Student: The target is the Antitoxin VbhA domain-containing protein from Kitasatospora.

Target sequence: MTADCQCQPDPTLPVAKLTASNITDPELDQLRDRAEDAEARLAAAAELLTAGYSAPVERADIVRRLCAGEITPEQARAEDRLGP

Starting minibinder: SKAELRRLIRMIEEMISVLEARGYEVEAEIVLASAQRPAAVAMVVTLYDRLLTDDDVDEIADILSEIAEENGYEITNAKKKKNRAAFFLSKLN

Predicted complex (target, then binder):
């Protein structure tokens, strides 16, 4: 397996299924999950900074912890709901 | 799975029911399991007639822990501010 996603798989197998041999189905699922997690964190951070319920200093701390991976988007929203 | 989701919803409904009987309002957000993390719940508990004390939070945590344990969940964190508290639960495994 290499960074080249064009993929090969086994070059003796011309089947389209093998064209992605550089990355397996579980690896594709993991990459998709990571991307979705990152998108969710960015969306939550943007909402908190623009329209959060807590004071700006508190929202900045929540966003810092969210982006550092210390809390999840759901935890960040719940902490924000605690309010000023 | 559908069965896992139904168990999670029943657990949350029981938690809400017990806490509402004690005068709390409860809101919950569900996170289903993924490759990156187990299933989880973020819960916000509100009391409208007074501020929460540390004893109130301990009582709520005891109630939530008993129900969570029966269903394979644990409280991983809690935070109190004025008349609200947030509780975070995660599926054990």
């Amino acid at each position: 397996m290499t960074a080249d996603c064009q993929c090969q798989p086994d070059p003796t197998l011309p089947v389209a299924k093998l064209t992605a041999s550089n990355i397996t189905d579980p690896e594709l699922d993991q990459l998709r999950d990571r991307a979705e997690d990152a998108e969710a964190r960015l969306a939550a951070a943007a909402e908190l900074l623009t329209a959060g319920y807590s004071a700006p200093v508190e929202r900045a701390d929540i966003v810092r912890r969210l982006c550092a991976g210390e809390i999840t988007p759901e935890q960040a929203r719940a902490e924000d709901r605690l309010g000023p | 799975s559908k069965a896992e989701l139904r168990r999670l919803i029943r657990m949350i409904e029981e938690m809400i029911s017990v806490l509402e009987a004690r005068g709390y309002e409860v809101e919950a957000e569900i996170v289903l399991a993924s490759a990156q993390r187990p299933a989880a719940v973020a819960m916000v508990v509100t009391l409208y007639d007074r501020l929460l004390t540390d004893d109130d939070v301990d009582e709520i945590a005891d109630i939530l822990s008993e129900i969570a344990e029966e269903n394979g969940y644990e409280i991983t964190n809690a935070k109190k501010k004025k008349n609200r508290a947030a509780f975070f639960l995660s599926k054990l495994n």

Tutor: Every structure and change in binding we discuss is a computed prediction, not a measurement.

Student: Is the binder variant Arg37His/Ala42Arg/Arg84Leu an improvement over the start?

Tutor: No, it's a large predicted step backward. Originally, binder Arg37 forms a salt bridge with target Asp37, while binder Ala42 and Arg84 rest against target Glu74 and Leu82. The variant has no reliable placement on the target, so its new contacts are unknown.

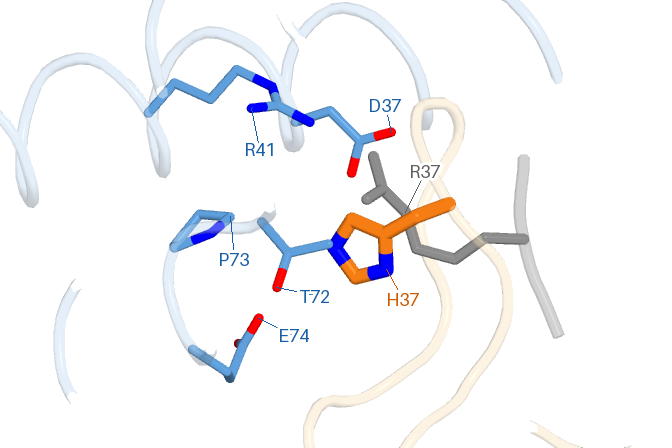
Arg37His is overlaid on the earlier pose near target Asp37 and Arg41, with the old side chain gray, the new one orange and target residues blue. The close-ups each come from a single predicted structure, whose polar contacts are dashed; a bond that most other predictions lack is treated as absent in the text.

Student: Where does Lys79His/Arg84Trp/Ala85Met land relative to the start?

Tutor: Far below it, with no convincing complex predicted. Binder Lys79 pairs with target Glu79, and all three original residues lie near target Leu82. The bulkier replacements may crowd that patch.

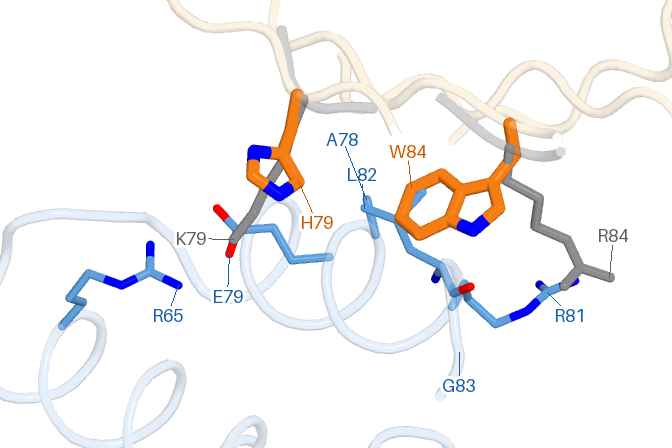
Lys79His/Arg84Trp is overlaid on the earlier pose near target Glu79 and Leu82.

Student: Would you keep Arg37Asn/Lys81Asp/Phe88Tyr or drop it?

Tutor: Drop it; predicted binding suffers badly, and the docking is uncertain. Binder Lys81 bridges to target Glu58 and hydrogen-bonds to the backbone of target Gly83. Aspartate is shorter and could repel Glu58, though the other swaps may also hurt.

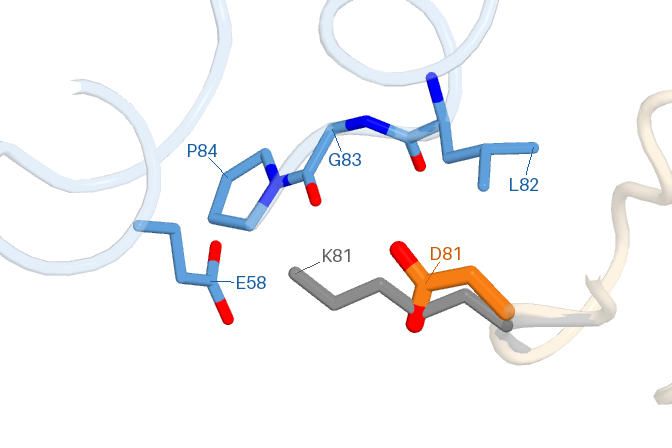
Lys81Asp is overlaid on the earlier pose near target Glu58 and Gly83.

Student: Can I order Ala42His without worrying about losing binding?

Tutor: No, binding is expected to drop sharply. Binder Ala42 sits on the second strand, against target Glu74. This swap alone leaves no dependable fit, suggesting there is room for a methyl group but not a ring.

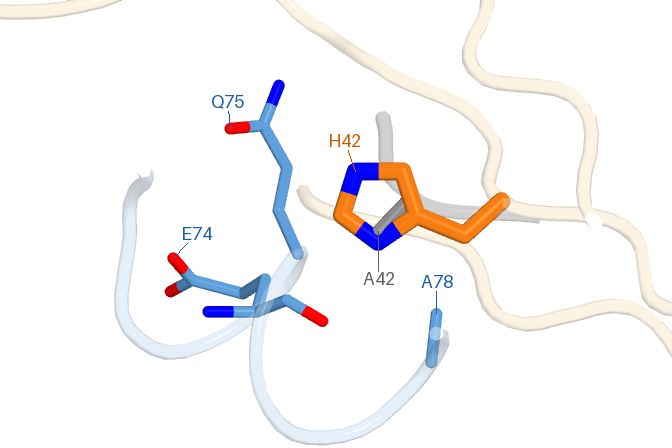
Ala42His is shown with target Glu74, Gln75 and Ala78.

Student: Does Ala35Lys/Lys79Tyr/Arg84Tyr improve on the start?

Tutor: No, it's predicted to be much worse. Binder Ala35 only grazes target Asp33, while the tyrosines replace two flexible, positive side chains beside target Leu82. Rigid rings may fit poorly there, but there is no trustworthy structure to check.

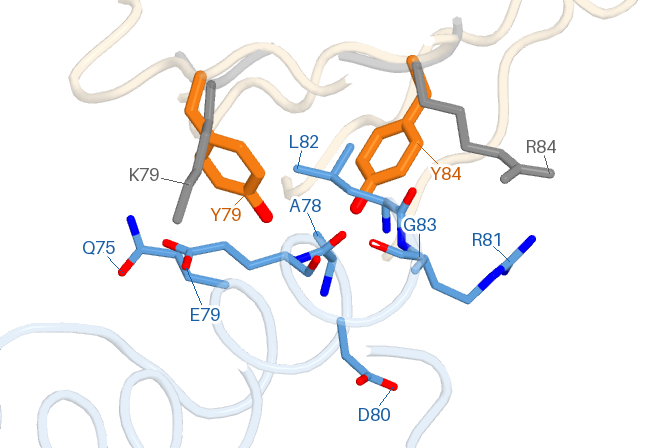
Lys79Tyr/Arg84Tyr is overlaid on the earlier pose near target Glu79 and Leu82.

Student: Where does Gly72Asp/Arg84Lys/Phe88Lys land?

Tutor: Far below the start, without a settled predicted position. Binder Phe88, on the fourth strand, covers target Gln75 and Ala78. Replacing that greasy ring with a charge plausibly spoils the packing, although this round doesn't isolate it.

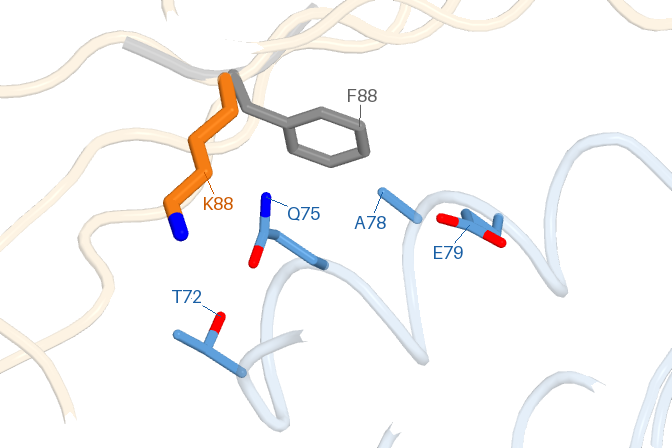
Phe88Lys is overlaid on the earlier pose near target Gln75 and Ala78.

Student: Should I keep or drop Glu29Val/Lys81Leu/Arg84Ala?

Tutor: Drop it; modelled binding falls steeply, and no clear interface emerges. Binder Glu29 and Lys81 form salt bridges with target Arg77 and Glu58, which hydrophobic replacements cannot make. Alanine also offers less surface to target Leu82.

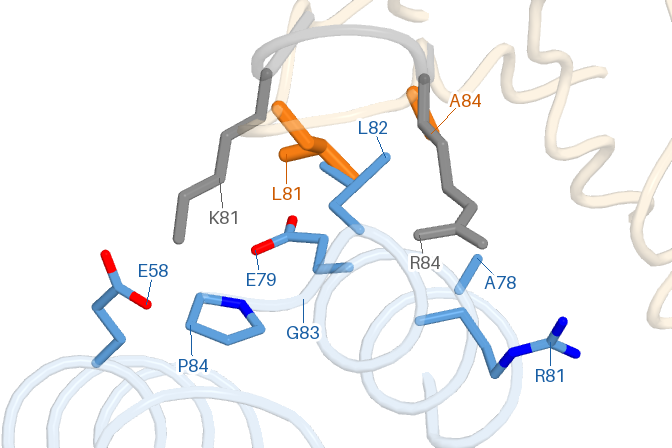
Lys81Leu/Arg84Ala is overlaid on the earlier pose near target Glu58 and Leu82.

Student: Could I order Glu27His/Ala42Arg/Lys81His without losing binding?

Tutor: No, expect a large loss. The swaps remove the salt-bridge partners of target Arg81 and Glu58 and enlarge binder position 42. Any of these could explain why the variant cannot be placed reliably.

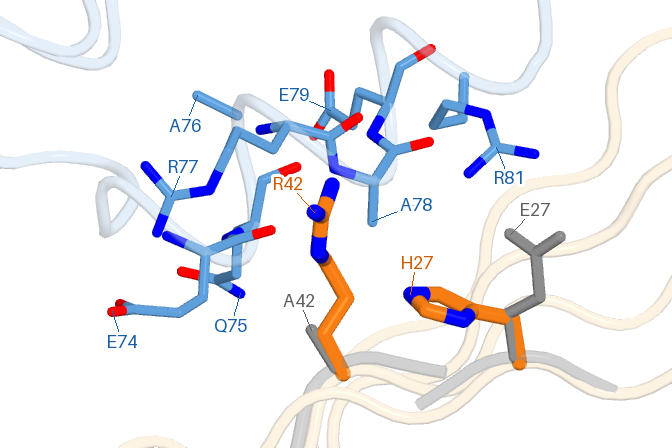
Glu27His/Ala42Arg is overlaid on the earlier pose near target Glu74 and Arg81.

Student: Is Glu27Gln/Ser34His/Ala42His an improvement?

Tutor: No, it's a big predicted setback, with the complex unresolved. Glutamine lacks the charge that pairs with target Arg81, and binder Ser34 has no lasting contact to lose. Ala42His is damaging by itself, so it may be explanation enough.

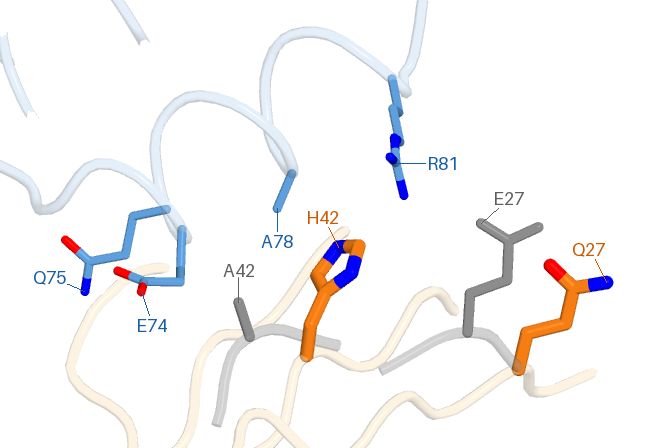
Glu27Gln/Ala42His is shown with target Glu74 and Arg81.

Student: Where does Phe88Pro fall relative to the start?

Tutor: Far below it, with no credible docking predicted. Proline removes the aromatic ring lying on target Gln75 and Ala78. It also lacks the backbone NH used in strand pairing, so the binder's fold may suffer too.

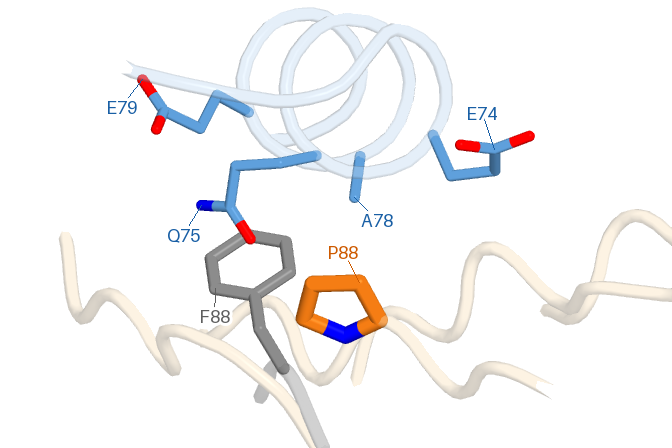
Phe88Pro is shown with target Gln75 and Ala78.

Student: Would you keep Gln36His?

Tutor: Keep it; predicted binding improves, making it the best design so far. This binder loop residue leans on target Asp33 both before and after. Nearby, binder Arg37 no longer sits close to the similarly charged target Arg41, so reduced repulsion may contribute.

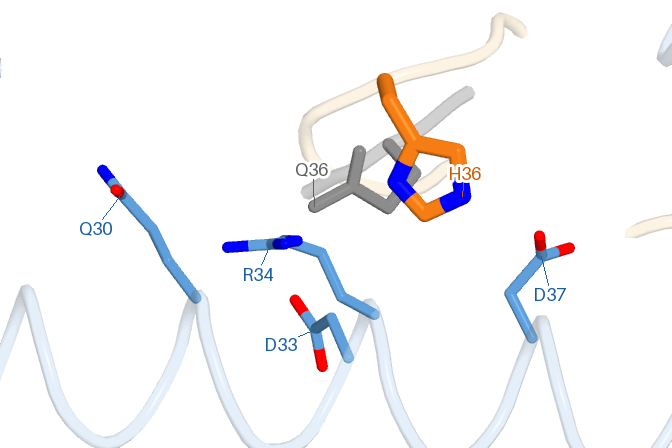
Gln36His is shown with target Asp33 and Arg34.

Student: Can I add Ala35Ser/Tyr73Phe/Lys79Leu to that without losing binding?

Tutor: Yes, binding is predicted to improve, and all three carry forward. Where alanine only brushes target Asp33, binder Ser35 hydrogen-bonds to it through both backbone and side chain. Binder Leu79 still touches target Glu79, giving up the salt bridge and the contact with target Leu82, but also shedding a positive charge near target Arg65. Either swap could help, while binder position 73 makes no consistent contact.

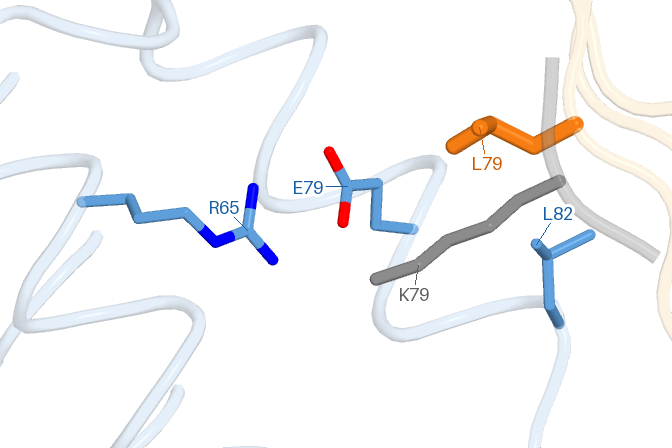
Lys79Leu is shown with target Arg65, Glu79 and Leu82.

Student: Is Glu29Asn/Ala85Val/Phe88Leu an improvement over the best design so far?

Tutor: No, it's predicted to be far weaker, and its placement is unclear. Asparagine cannot keep the salt bridge to target Arg77, and leucine may cover target Gln75 and Ala78 less well than a flat ring. Their effects can't be separated here.

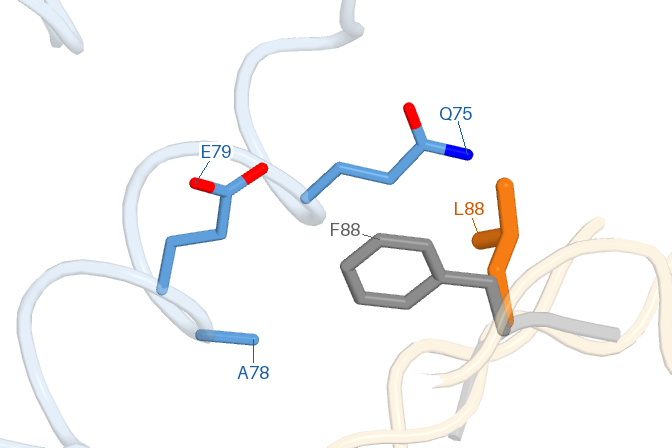
Phe88Leu is overlaid on the earlier pose near target Gln75 and Ala78.

Student: Where does Ile9Glu/Ile12Val/His36Gln land?

Tutor: Above the best design so far in the predictions, so it takes over. Binder Gln36 touches target Asp33 and Arg34 just as histidine does, and binder Ser35 gains packing against Asp33. Positions 9 and 12, in the binder's first helix, make no stable target contact. The contacts don't reveal which swap helps.

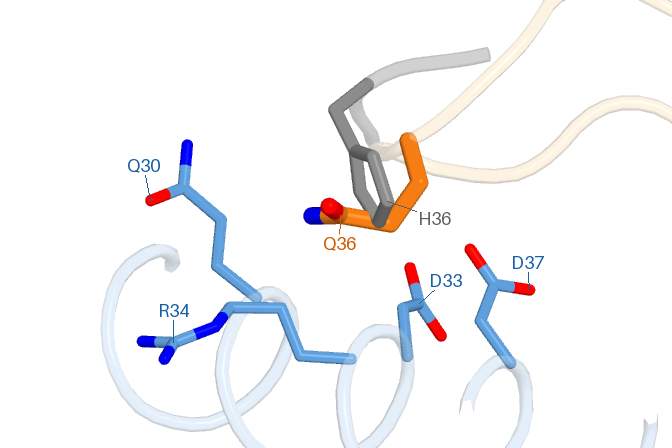
His36Gln is shown with target Asp33 and Arg34.

Student: Would you keep or drop Leu32Lys/Gln36His/Arg84Lys?

Tutor: Drop it; computed binding suffers. Binder His36 adds a hydrogen bond to target Asp37, binder Lys84 adds one to the backbone of target Arg81, and binder position 32 stays out of regular contact. However, binder Ser35, Val44 and Phe88 lose packing against target Asp33, Arg81 and Ala78, respectively. That loss may outweigh the new bonds.

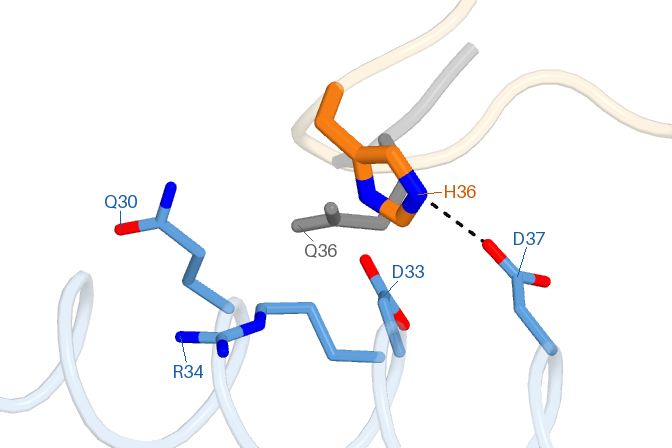
Gln36His is shown with target Asp33, Arg34 and Asp37.

Student: Can I order Ala40Thr/Leu79Ile/Arg84Tyr without worrying about binding?

Tutor: No, a steep drop is predicted, with no well-defined complex. Binder Ala40 skims target Glu74, binder Leu79 meets target Glu79, and binder Arg84 lies along target Arg81 and Leu82. Two side chains branched near the backbone, plus a ring, may fit these surfaces poorly.

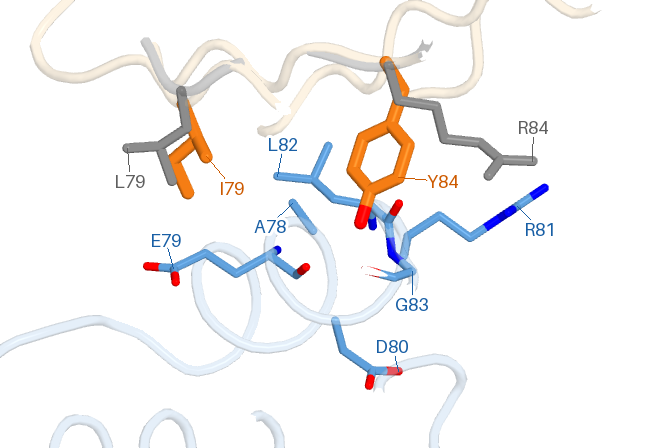
Leu79Ile/Arg84Tyr is overlaid on the earlier pose near target Glu79, Arg81 and Leu82.

Student: Does Glu29Tyr/Arg84Leu/Ala85Ile improve on the best design so far?

Tutor: No, it's a large predicted step backward, and the new contacts can't be read. Tyrosine forfeits the salt bridge to target Arg77, and leucine lacks arginine's reach along target Arg81 and Leu82. Both may matter, as may the added bulk at binder position 85.

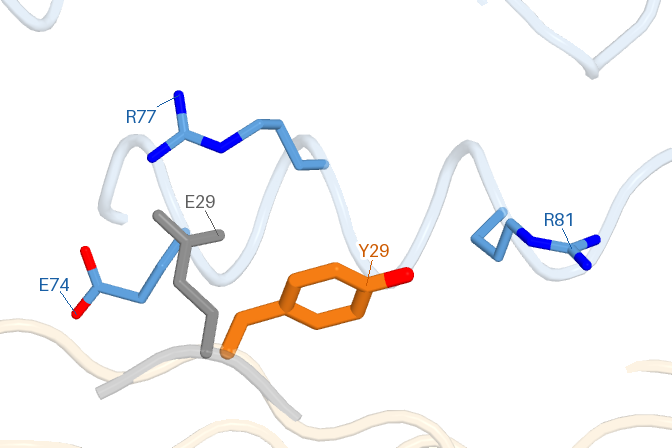
Glu29Tyr is overlaid on the earlier pose near target Glu74 and Arg77.

Student: Which design is best overall?

Tutor: The one carrying Ile9Glu/Ile12Val/Ala35Ser/Tyr73Phe/Lys79Leu, with binder position 36 back at glutamine. It is predicted to bind far better than the start, through a confidently modelled interface.

Its sequence: SKAELRRLERMVEEMISVLEARGYEVEAEIVLASSQRPAAVAMVVTLYDRLLTDDDVDEIADILSEIAEENGFEITNALKKKNRAAFFLSKLN

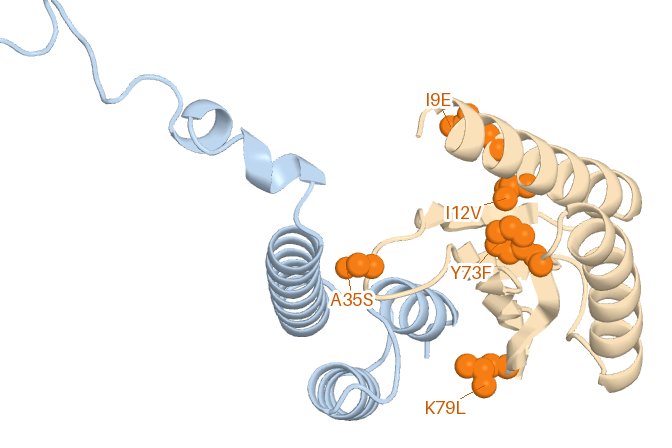
The whole complex shows the target in pale blue and the binder in pale orange, with side chains that differ from the start as orange spheres.

Student: What does this target want from a binder?

Tutor: The predictions favor strands packed against the target helix spanning Glu74 to Leu82. On the binder, that means small Ala42 and Ala86, hydrophobic Val31, Val44 and Leu79, aromatic Phe88 and long Arg84. Around them, binder Glu27, Glu29, Arg37 and Lys81 pair with target Arg81, Arg77, Glu74 and Glu58, respectively, while the binder's polar loop residues Ser35 and Gln36 engage target Asp33.

They argue most directly against histidine at binder position 42 and proline at 88. Every variant replacing binder Glu27, Glu29, Arg37, Lys81 or Arg84 also fares worse, though always alongside other swaps. The predictions favor preserving those residues and the close packing, and give no support for trading that packing for extra hydrogen bonds.